User: The target is the Bin3-type SAM domain of mouse 7SK snRNA methylphosphate capping enzyme: DVRLRVLKPEWFQGRDVLDLGCNVGHLTLSIACKWGPARMVGLDIDPRLIHSARQNIRHYLSEELRLQAQTSEGDPGTEGEEGTITVRKRSCFPASLTASRGPIAAPQVPLDGADTSVFPNNVVFVTGNYVLDRDELVDAQRPEYDVVLCFSLTKWVHLNWGDEGLKRMFRRIYRHLRPGGILVLEPQPWSSYCKRKSLTETIYKNYFRIQLKPEQFSSYLTSPEVGFSSYELVATPNNTSRGFQRPVYLFHKARS

The starting design is an 89-residue minibinder: SELDAVMAKLRREAAETDDPELKEFLEEMIDLSDDAMKLPEEKVRKSGDPEAARKEKEEMEEVMYDHLKNELKTKKAELEEKKRERERQ

Predicted structure:
Amino acid sequence: DVRLRVLKPEWFQGRDVLDLGCNVGHLTLSIACKWGPARMVGLDIDPRLIHSARQNIRHYLSEELRLQAQTSEGDPGTEGEEGTITVRKRSCFPASLTASRGPIAAPQVPLDGADTSVFPNNVVFVTGNYVLDRDELVDAQRPEYDVVLCFSLTKWVHLNWGDEGLKRMFRRIYRHLRPGGILVLEPQPWSSYCKRKSLTETIYKNYFRIQLKPEQFSSYLTSPEVGFSSYELVATPNNTSRGFQRPVYLFHKARS
Amino acid sequence: SELDAVMAKLRREAAETDDPELKEFLEEMIDLSDDAMKLPEEKVRKSGDPEAARKEKEEMEEVMYDHLKNELKTKKAELEEKKRERERQ
């Protein structure tokens, strides 16, 4: 997944993360599996996508177990230890038990003191619409996350709910982040907005009234109406003929 | 109407230009605008309150005119800058 190349693991380790518009969860699960967030929430408005995302947990869990088996085979001698390597690491049973056939369904949740930051216990998928109907609801939003991801979502929100809905989403994101939190944003370009087919009446009405263009999102997010203290560009489009990679921005919420 | 005038300009320019990028842009804008007007026109024909539907249609036409004018200006400026960058190489 190309998006993983522009993300840094230290943004997620031990943190609470919200993935807006998570689709079938590939990015969400990759982060949850590889980079150790304390809590990872994938949100999407489409319940069919969320159903698929929940099914994909098992795929990533099976791959994690395969990688653990490869690591054990590829590490034949942590010599210098008096005990067996497998006894302490991974909380594993003896090798003969590891080789036995058991249910493929999830391994038993660790007995007591289960660490909810360990995949797959650190991830949940939720169906819902992040765009609130009124400014009063945005004003009531309390901080719950350290990191918010917003990849390839802004065009859909913009067309379905207009400037005001997108602005409410941006303000909600800011309020939803704890002090010191970050927003990672990948907007679709303005030129992609007019290439849609089979648009609804609502989308046509919104499209022609849009004033806040994607090129202005960074100024809006750092304005007093929202409040992010700074931003930086962490990925830029490539001019190669292979394809177009969209810009990715990192917005910072001040610690105070 | 101002919308009718800008649409006529877009169609004429789409037929005359030899820049394939500008032609594609113009054709997309024309198709989008034509599709966007289908529902307001249908509402005027079928509405139980046709005067409200006509007012809504006129408001939509004004918004579309402003939009199309600005998008055309922006696209032409973009294409001119691309031409200048190619000539600098």
């Amino acid at each position: 997944d190309v998006r993983l190349r522009v993300l840094k693991p230290e943004w997620f380790q031990g943190r609470d993360v919200l993935d807006l518009g998570c689709n079938v969860g590939h990015l969400t699960l990759s982060i949850a599996c590889k980079w150790g967030p304390a809590r990872m929430v994938g949100l999407d408005i489409d319940p069919r996508l969320i159903h698929s995302a929940r099914q994909n947990i098992r795929h990533y869990l099976s791959e994690e177990l395969r990688l653990q088996a490869q690591t054990s085979e590829g590490d034949p001698g942590t010599e210098g230890e008096e005990g067996t390597i497998t006894v302490r690491k991974r909380s594993c049973f003896p090798a003969s038990l590891t080789a036995s056939r058991g249910p493929i369904a999830a391994p038993q949740v660790p007995l007591d003191g289960a660490d909810t930051s360990v995949f797959p216990n650190n991830v949940v998928f939720v169906t819902g619409n992040y765009v609130l109907d009124r400014d009063e609801l945005v004003d009531a939003q309390r901080p719950e996350y350290d990191v918010v991801l917003c990849f390839s979502l802004t065009k859909w929100v913009h067309l379905n709910w207009g400037d005001e809905g997108l602005k409410r989403m941006f303000r909600r994101i800011y309020r939803h982040l704890r002090p010191g939190g970050i927003l990672v944003l990948e907007p679709q370009p303005w030129s992609s907005y007019c290439k849609r087919k089979s648009l609804t009446e609502t989308i046509y009405k919104n499209y022609f009234r849009i004033q806040l263009k994607p090129e202005q999102f960074s100024s809006y997010l750092t304005s007093p109406e929202v409040g992010f203290s700074s931003y930086e560009l962490v990925a830029t489009p490539n001019n190669t003929s292979r394809g177009f990679q969209r810009p990715v921005y990192l917005f910072h919420k001040a610690r105070s | 109407s101002e919308l009718d005038a800008v649409m006529a300009k877009l169609r004429r320019e789409a037929a005359e230009t030899d820049d394939p990028e500008l032609k594609e842009f113009l054709e997309e804008m024309i198709d989008l605008s034509d599709d966007a007007m289908k529902l307001p026109e249908e509402k005027v024909r079928k509405s139980g309150d046709p005067e409200a539907a006509r007012k809504e249609k006129e408001e939509m036409e004004e918004v579309m005119y402003d939009h199309l004018k600005n998008e055309l200006k922006t696209k032409k400026a973009e294409l001119e800058e691309k031409k200048r960058e190619r000539e600098r190489q």

Where do they meet?

Advisor: Binder helices 2 and 3 cover an aromatic patch formed by the target's W190, Y204, Y207 and F208, with charged residues nearby. Every residue numbered 190 or above belongs to the target. All structures and binding outcomes here are computed predictions, not measurements.

User: Is the first trial, D35T+K43R, an improvement or a regression?

Advisor: Neither; it is predicted to perform on par, so the start remains the parent sequence. T35 still touches Y204 and adds a hydrogen bond to R196. R43 keeps the salt bridge to E201 but lies near the like charge of K205, which may offset any gain.

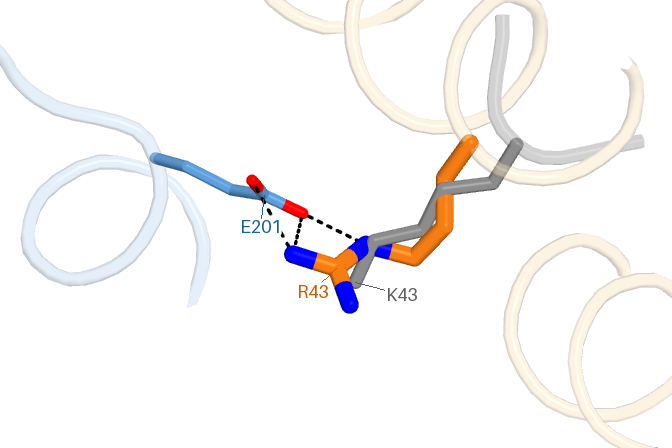
K43R beside target E201, with the old side chain gray, the new one orange and the target blue. These views use one predicted model apiece and draw its polar contacts as dashes; the text goes by what most predictions agree on, which may be fewer bonds.

User: Summarise the binding consequence of E71F.

Advisor: Greatly reduced predicted binding. On helix 3, E71 rests against W190, hydrogen-bonds to it and forms a salt bridge with K213. Phenylalanine can make neither polar link, a likely cause, though the variant cannot be placed reliably.

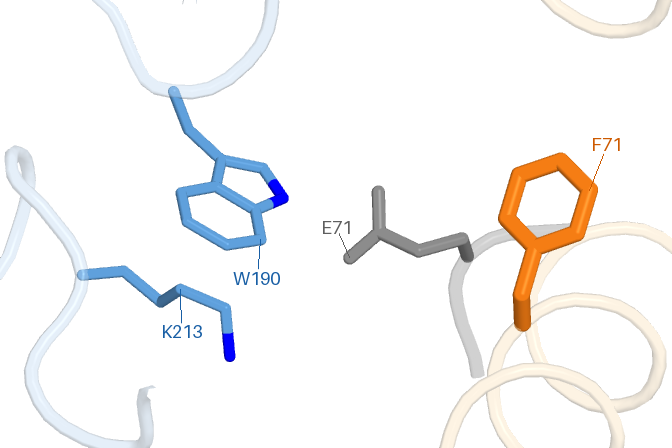
E71F with target W190 and K213.

User: Does H67F give the target a stronger partner?

Advisor: Yes, a stronger one is predicted, and it becomes the parent sequence. Both rings nestle among W190, Y207 and F208. Histidine's hydrogen bond to Y207 is lost, but a nonpolar ring probably suits these aromatic neighbours better. Elsewhere, D35 gains a hydrogen bond to Y204, and E59 replaces E56 in pairing with K205.

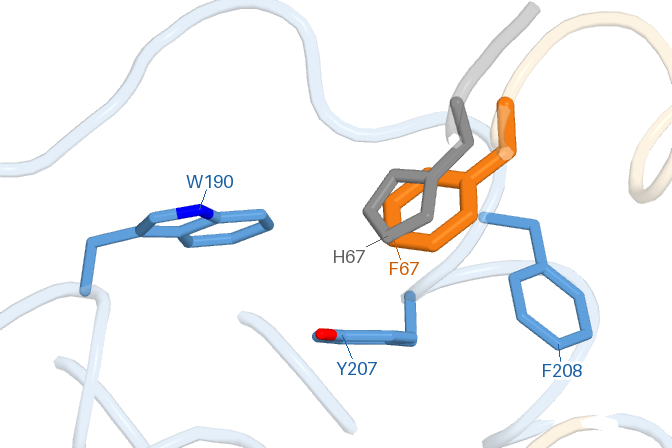
H67F with target W190, Y207 and F208.

User: Is V63Y a step forward or back?

Advisor: Neither; modelled binding is level, so V63 stays. Valine touches F208 and R209 from helix 3, while tyrosine touches K205 and R209, apparently an even trade.

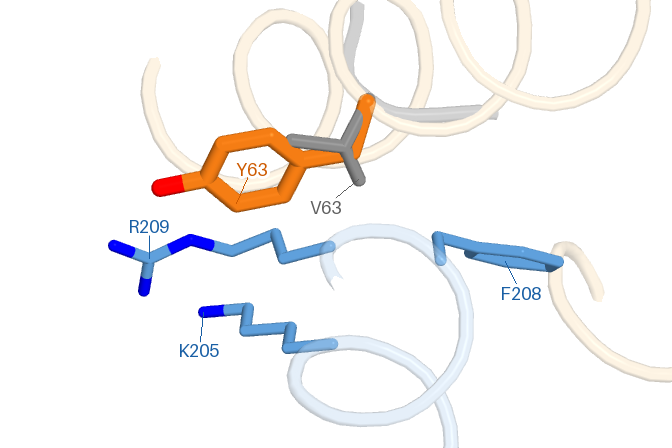
V63Y with target K205, F208 and R209.

User: What does L39V+F67Q do to binding?

Advisor: It sharply reduces predicted binding. In the parent sequence, L39 leans on E201 and F67 sits in the aromatic cluster; the variant has no dependable placement. Polar glutamine plausibly suits that cluster poorly, but the shorter valine may contribute too.

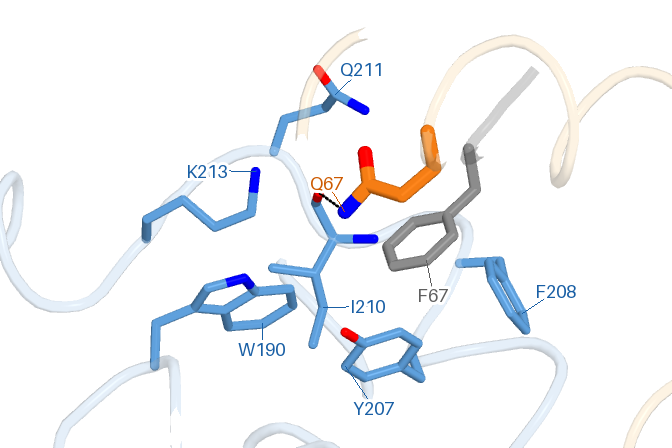
F67Q with target residues including W190, Y207 and F208.

User: Does M60Y make a stronger partner?

Advisor: No, a weaker one is expected. M60 reaches from helix 3 to E201, Y204, K205 and F208, whereas tyrosine keeps only K205 and F208. Amid other shifts, L32 loses F208 and D35 loses its hydrogen bond to Y204. Flexible methionine may follow this surface better than a rigid ring.

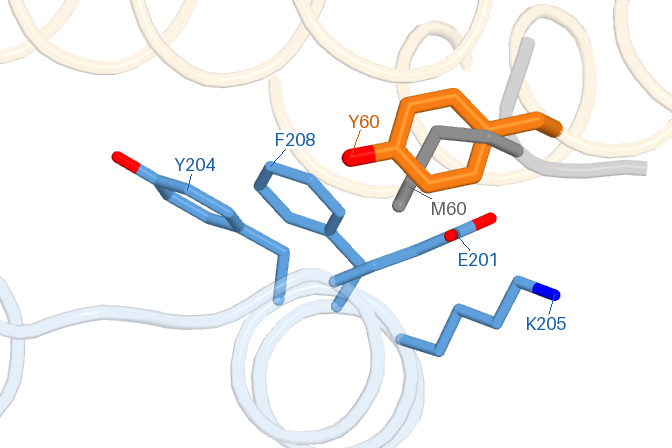
M60Y with target E201, Y204, K205 and F208.

User: Is L32S+F67V an improvement or a regression?

Advisor: A large predicted regression, with no trustworthy bound arrangement. L32, on helix 2, lies against C194, Y204, Y207 and F208, sharing the last two with F67. Shrinking both probably leaves the patch poorly covered, though their effects cannot be separated.

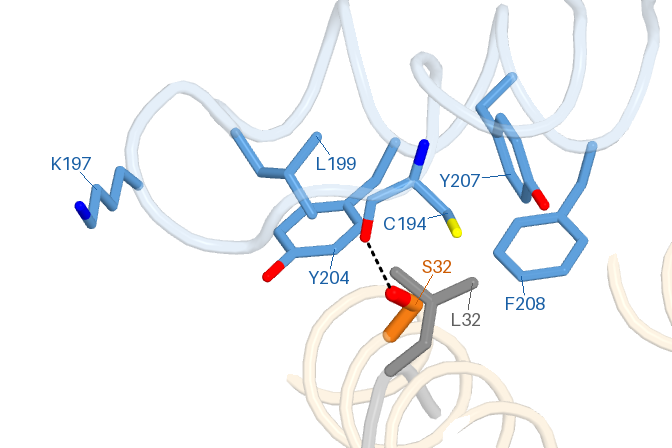
L32S with target residues including C194, Y204, Y207 and F208.

User: Sum up the effect of K43Y.

Advisor: Reduced binding, as modelled. Tyrosine still touches E201 from helix 2 but cannot form lysine's salt bridge, suggesting that the positive charge matters. E28 also loses its salt bridge to K195, while E56 regains one with K205.

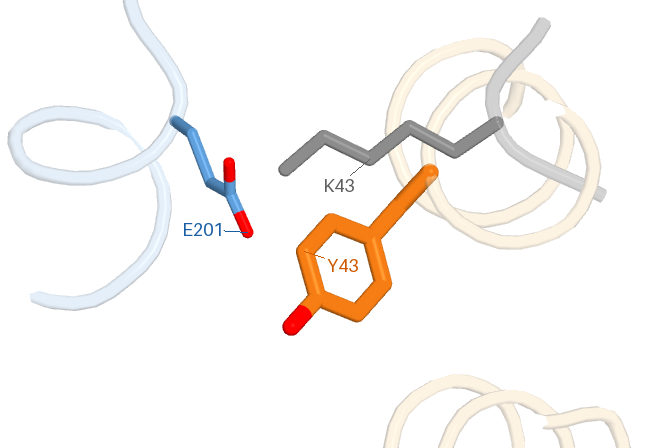
K43Y with target E201.

User: Would K43H+F67I give a stronger partner than the parent sequence?

Advisor: No, a far weaker one is predicted, and its position on the target is uncertain. Mostly neutral histidine is probably a poor match for E201, and isoleucine offers no flat ring to W190, Y207 and F208. Either mutation or both could be responsible.

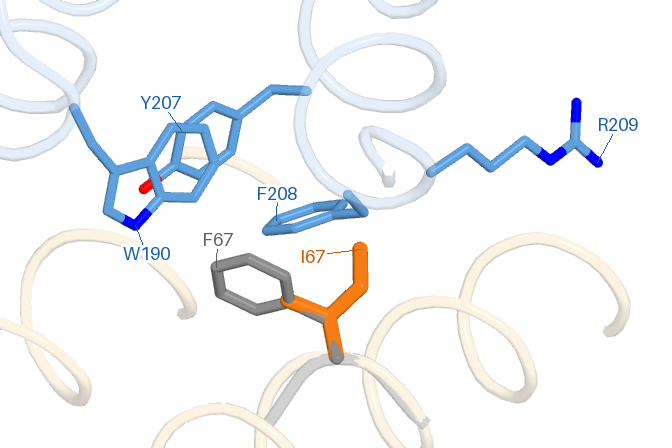
F67I laid onto the parent sequence's pose, with target W190, Y207, F208 and R209.

User: Does A36E+E59A improve on the parent sequence or fall behind it?

Advisor: It falls far behind in predicted binding, with no reliable structure for the complex. Small A36, on helix 2, sits against Y204 and F208, where glutamate would add bulk and charge. E59A removes the carboxylate that pairs with K205. Both are plausible costs, and this trial isolates neither.

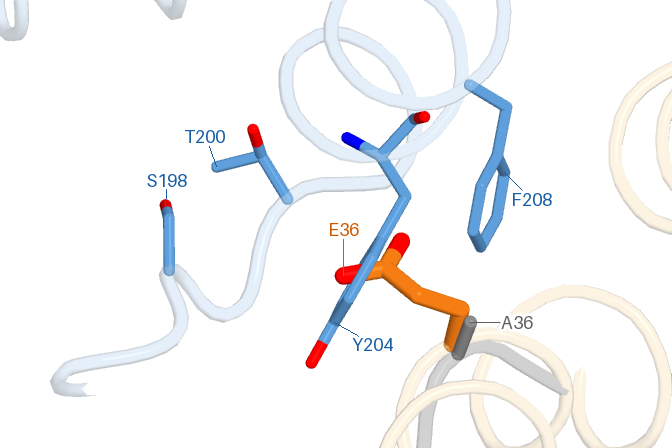
A36E laid onto the parent sequence's pose, with target S198, T200, Y204 and F208.

User: What is the binding consequence of E71I?

Advisor: Reduced predicted binding. The binder sits differently, and isoleucine makes no lasting contact where glutamate engages W190 and K213. Together with E71F, this suggests that hydrophobic bulk cannot replace those polar links.

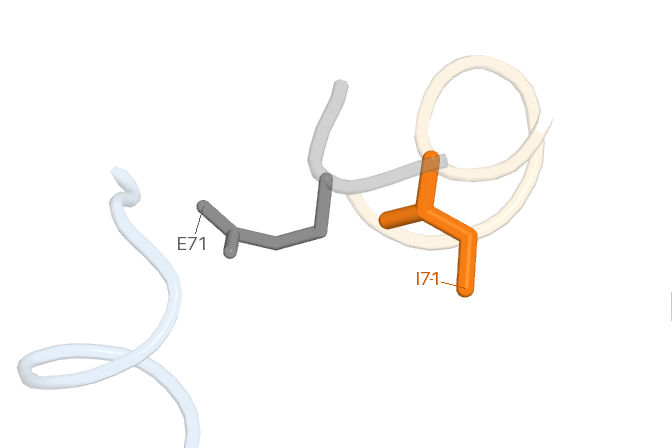
E71I with the old binder laid onto the new pose, and no target residue close enough to draw.

User: Does the target get a stronger partner from D35Q+P40T?

Advisor: Yes, by prediction, and both helix 2 mutations join H67F in the parent sequence. D35 touches K197 and hydrogen-bonds to Y204; the longer Q35 instead bonds to the backbone of K197 and rests on L199. P40 touches E201, whereas T40 hydrogen-bonds to Y204. E24 also gains a salt bridge to K195, though L32 loses Y204 and E59 loses K205. The rearranged hydrogen bonds may explain the gain, but neither mutation can be credited alone.

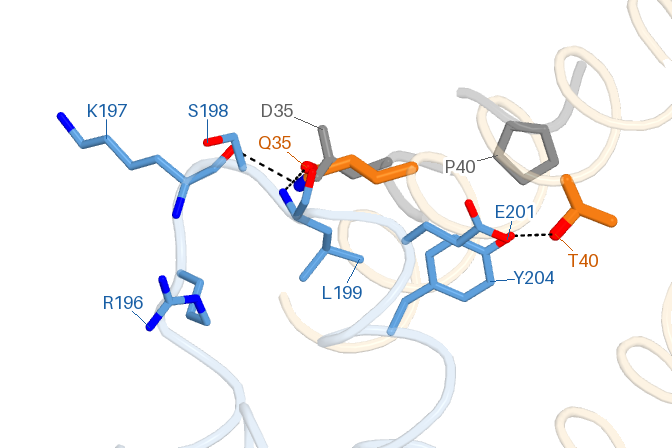
D35Q+P40T with target residues including K197, L199, E201 and Y204.

User: Is E28M better or worse?

Advisor: Neither; computed binding is on par, so E28 stays. Methionine keeps the contact with C194 and lies against K195, but the salt bridges from E28 and E24 to K195 disappear. Nonpolar contact may make up the difference.

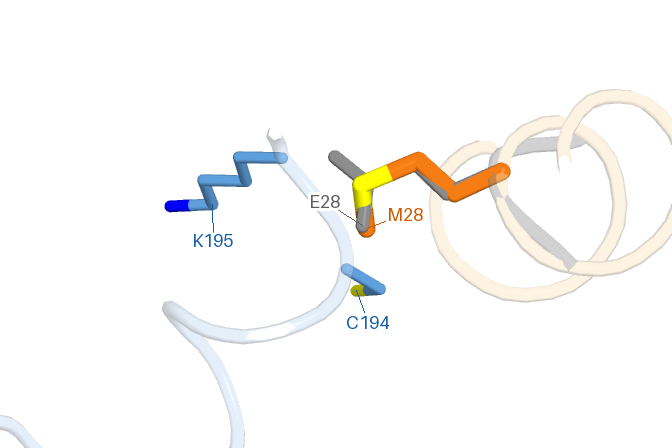
E28M with target C194 and K195.

User: Summarise what S33Y+A36F does.

Advisor: It reduces predicted binding. S33 only grazes F208, and Y33 finds no consistent partner. F36 touches Y204 and F208 as alanine does, but L32 and Q35 lose L199, Q35 turns to Y204, and M29 loses C194. Added bulk from either mutation may be displacing helix 2.

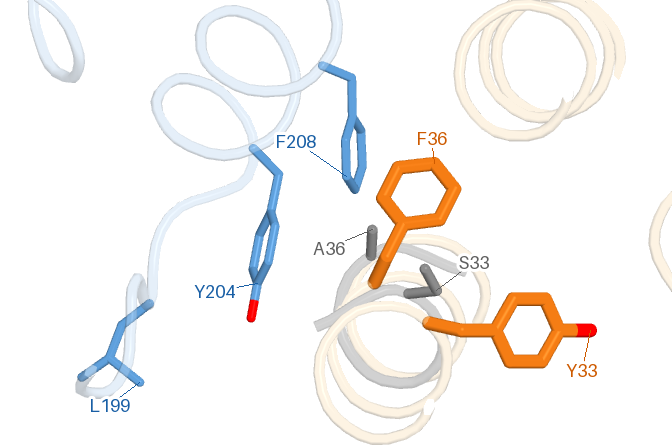
S33Y+A36F with target L199, Y204 and F208.

User: Which design ranks highest overall?

Advisor: D35Q+P40T+H67F, which has a confidently modelled interface and far better predicted binding than the start: SELDAVMAKLRREAAETDDPELKEFLEEMIDLSDQAMKLTEEKVRKSGDPEAARKEKEEMEEVMYDFLKNELKTKKAELEEKKRERERQ

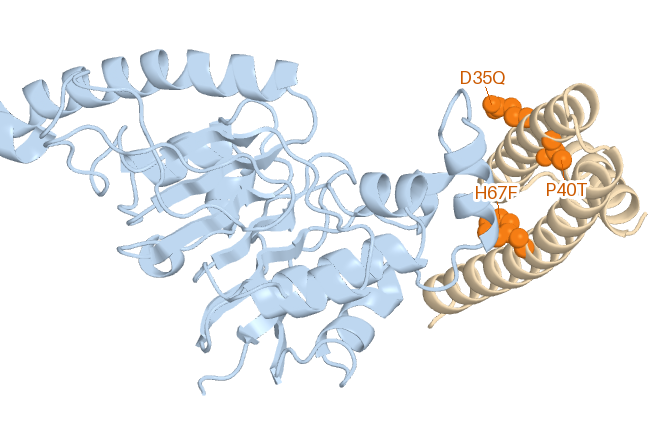
The whole final complex, with the target pale blue, the binder pale orange and D35Q+P40T+H67F as orange spheres.

User: What does this target want from a binder?

Advisor: The predictions favor nonpolar cover for its aromatic patch: phenylalanine at binder position 67 against W190, Y207 and F208, and flexible methionine at 60. Leucine at 32 and a small residue at 36 also seem preferred, though that evidence comes from paired mutations.

Around this core they favor polar partners: glutamate at 71 for W190 and K213, a positive charge at 43 for E201, and Q35 together with T40 for the K197 backbone and Y204. Positions 28 and 63 tolerate the replacements tried.

They disfavor hydrophobic residues at 71, tyrosine at 43 or 60, and the combinations that remove the ring at 67, shrink L32 or enlarge A36.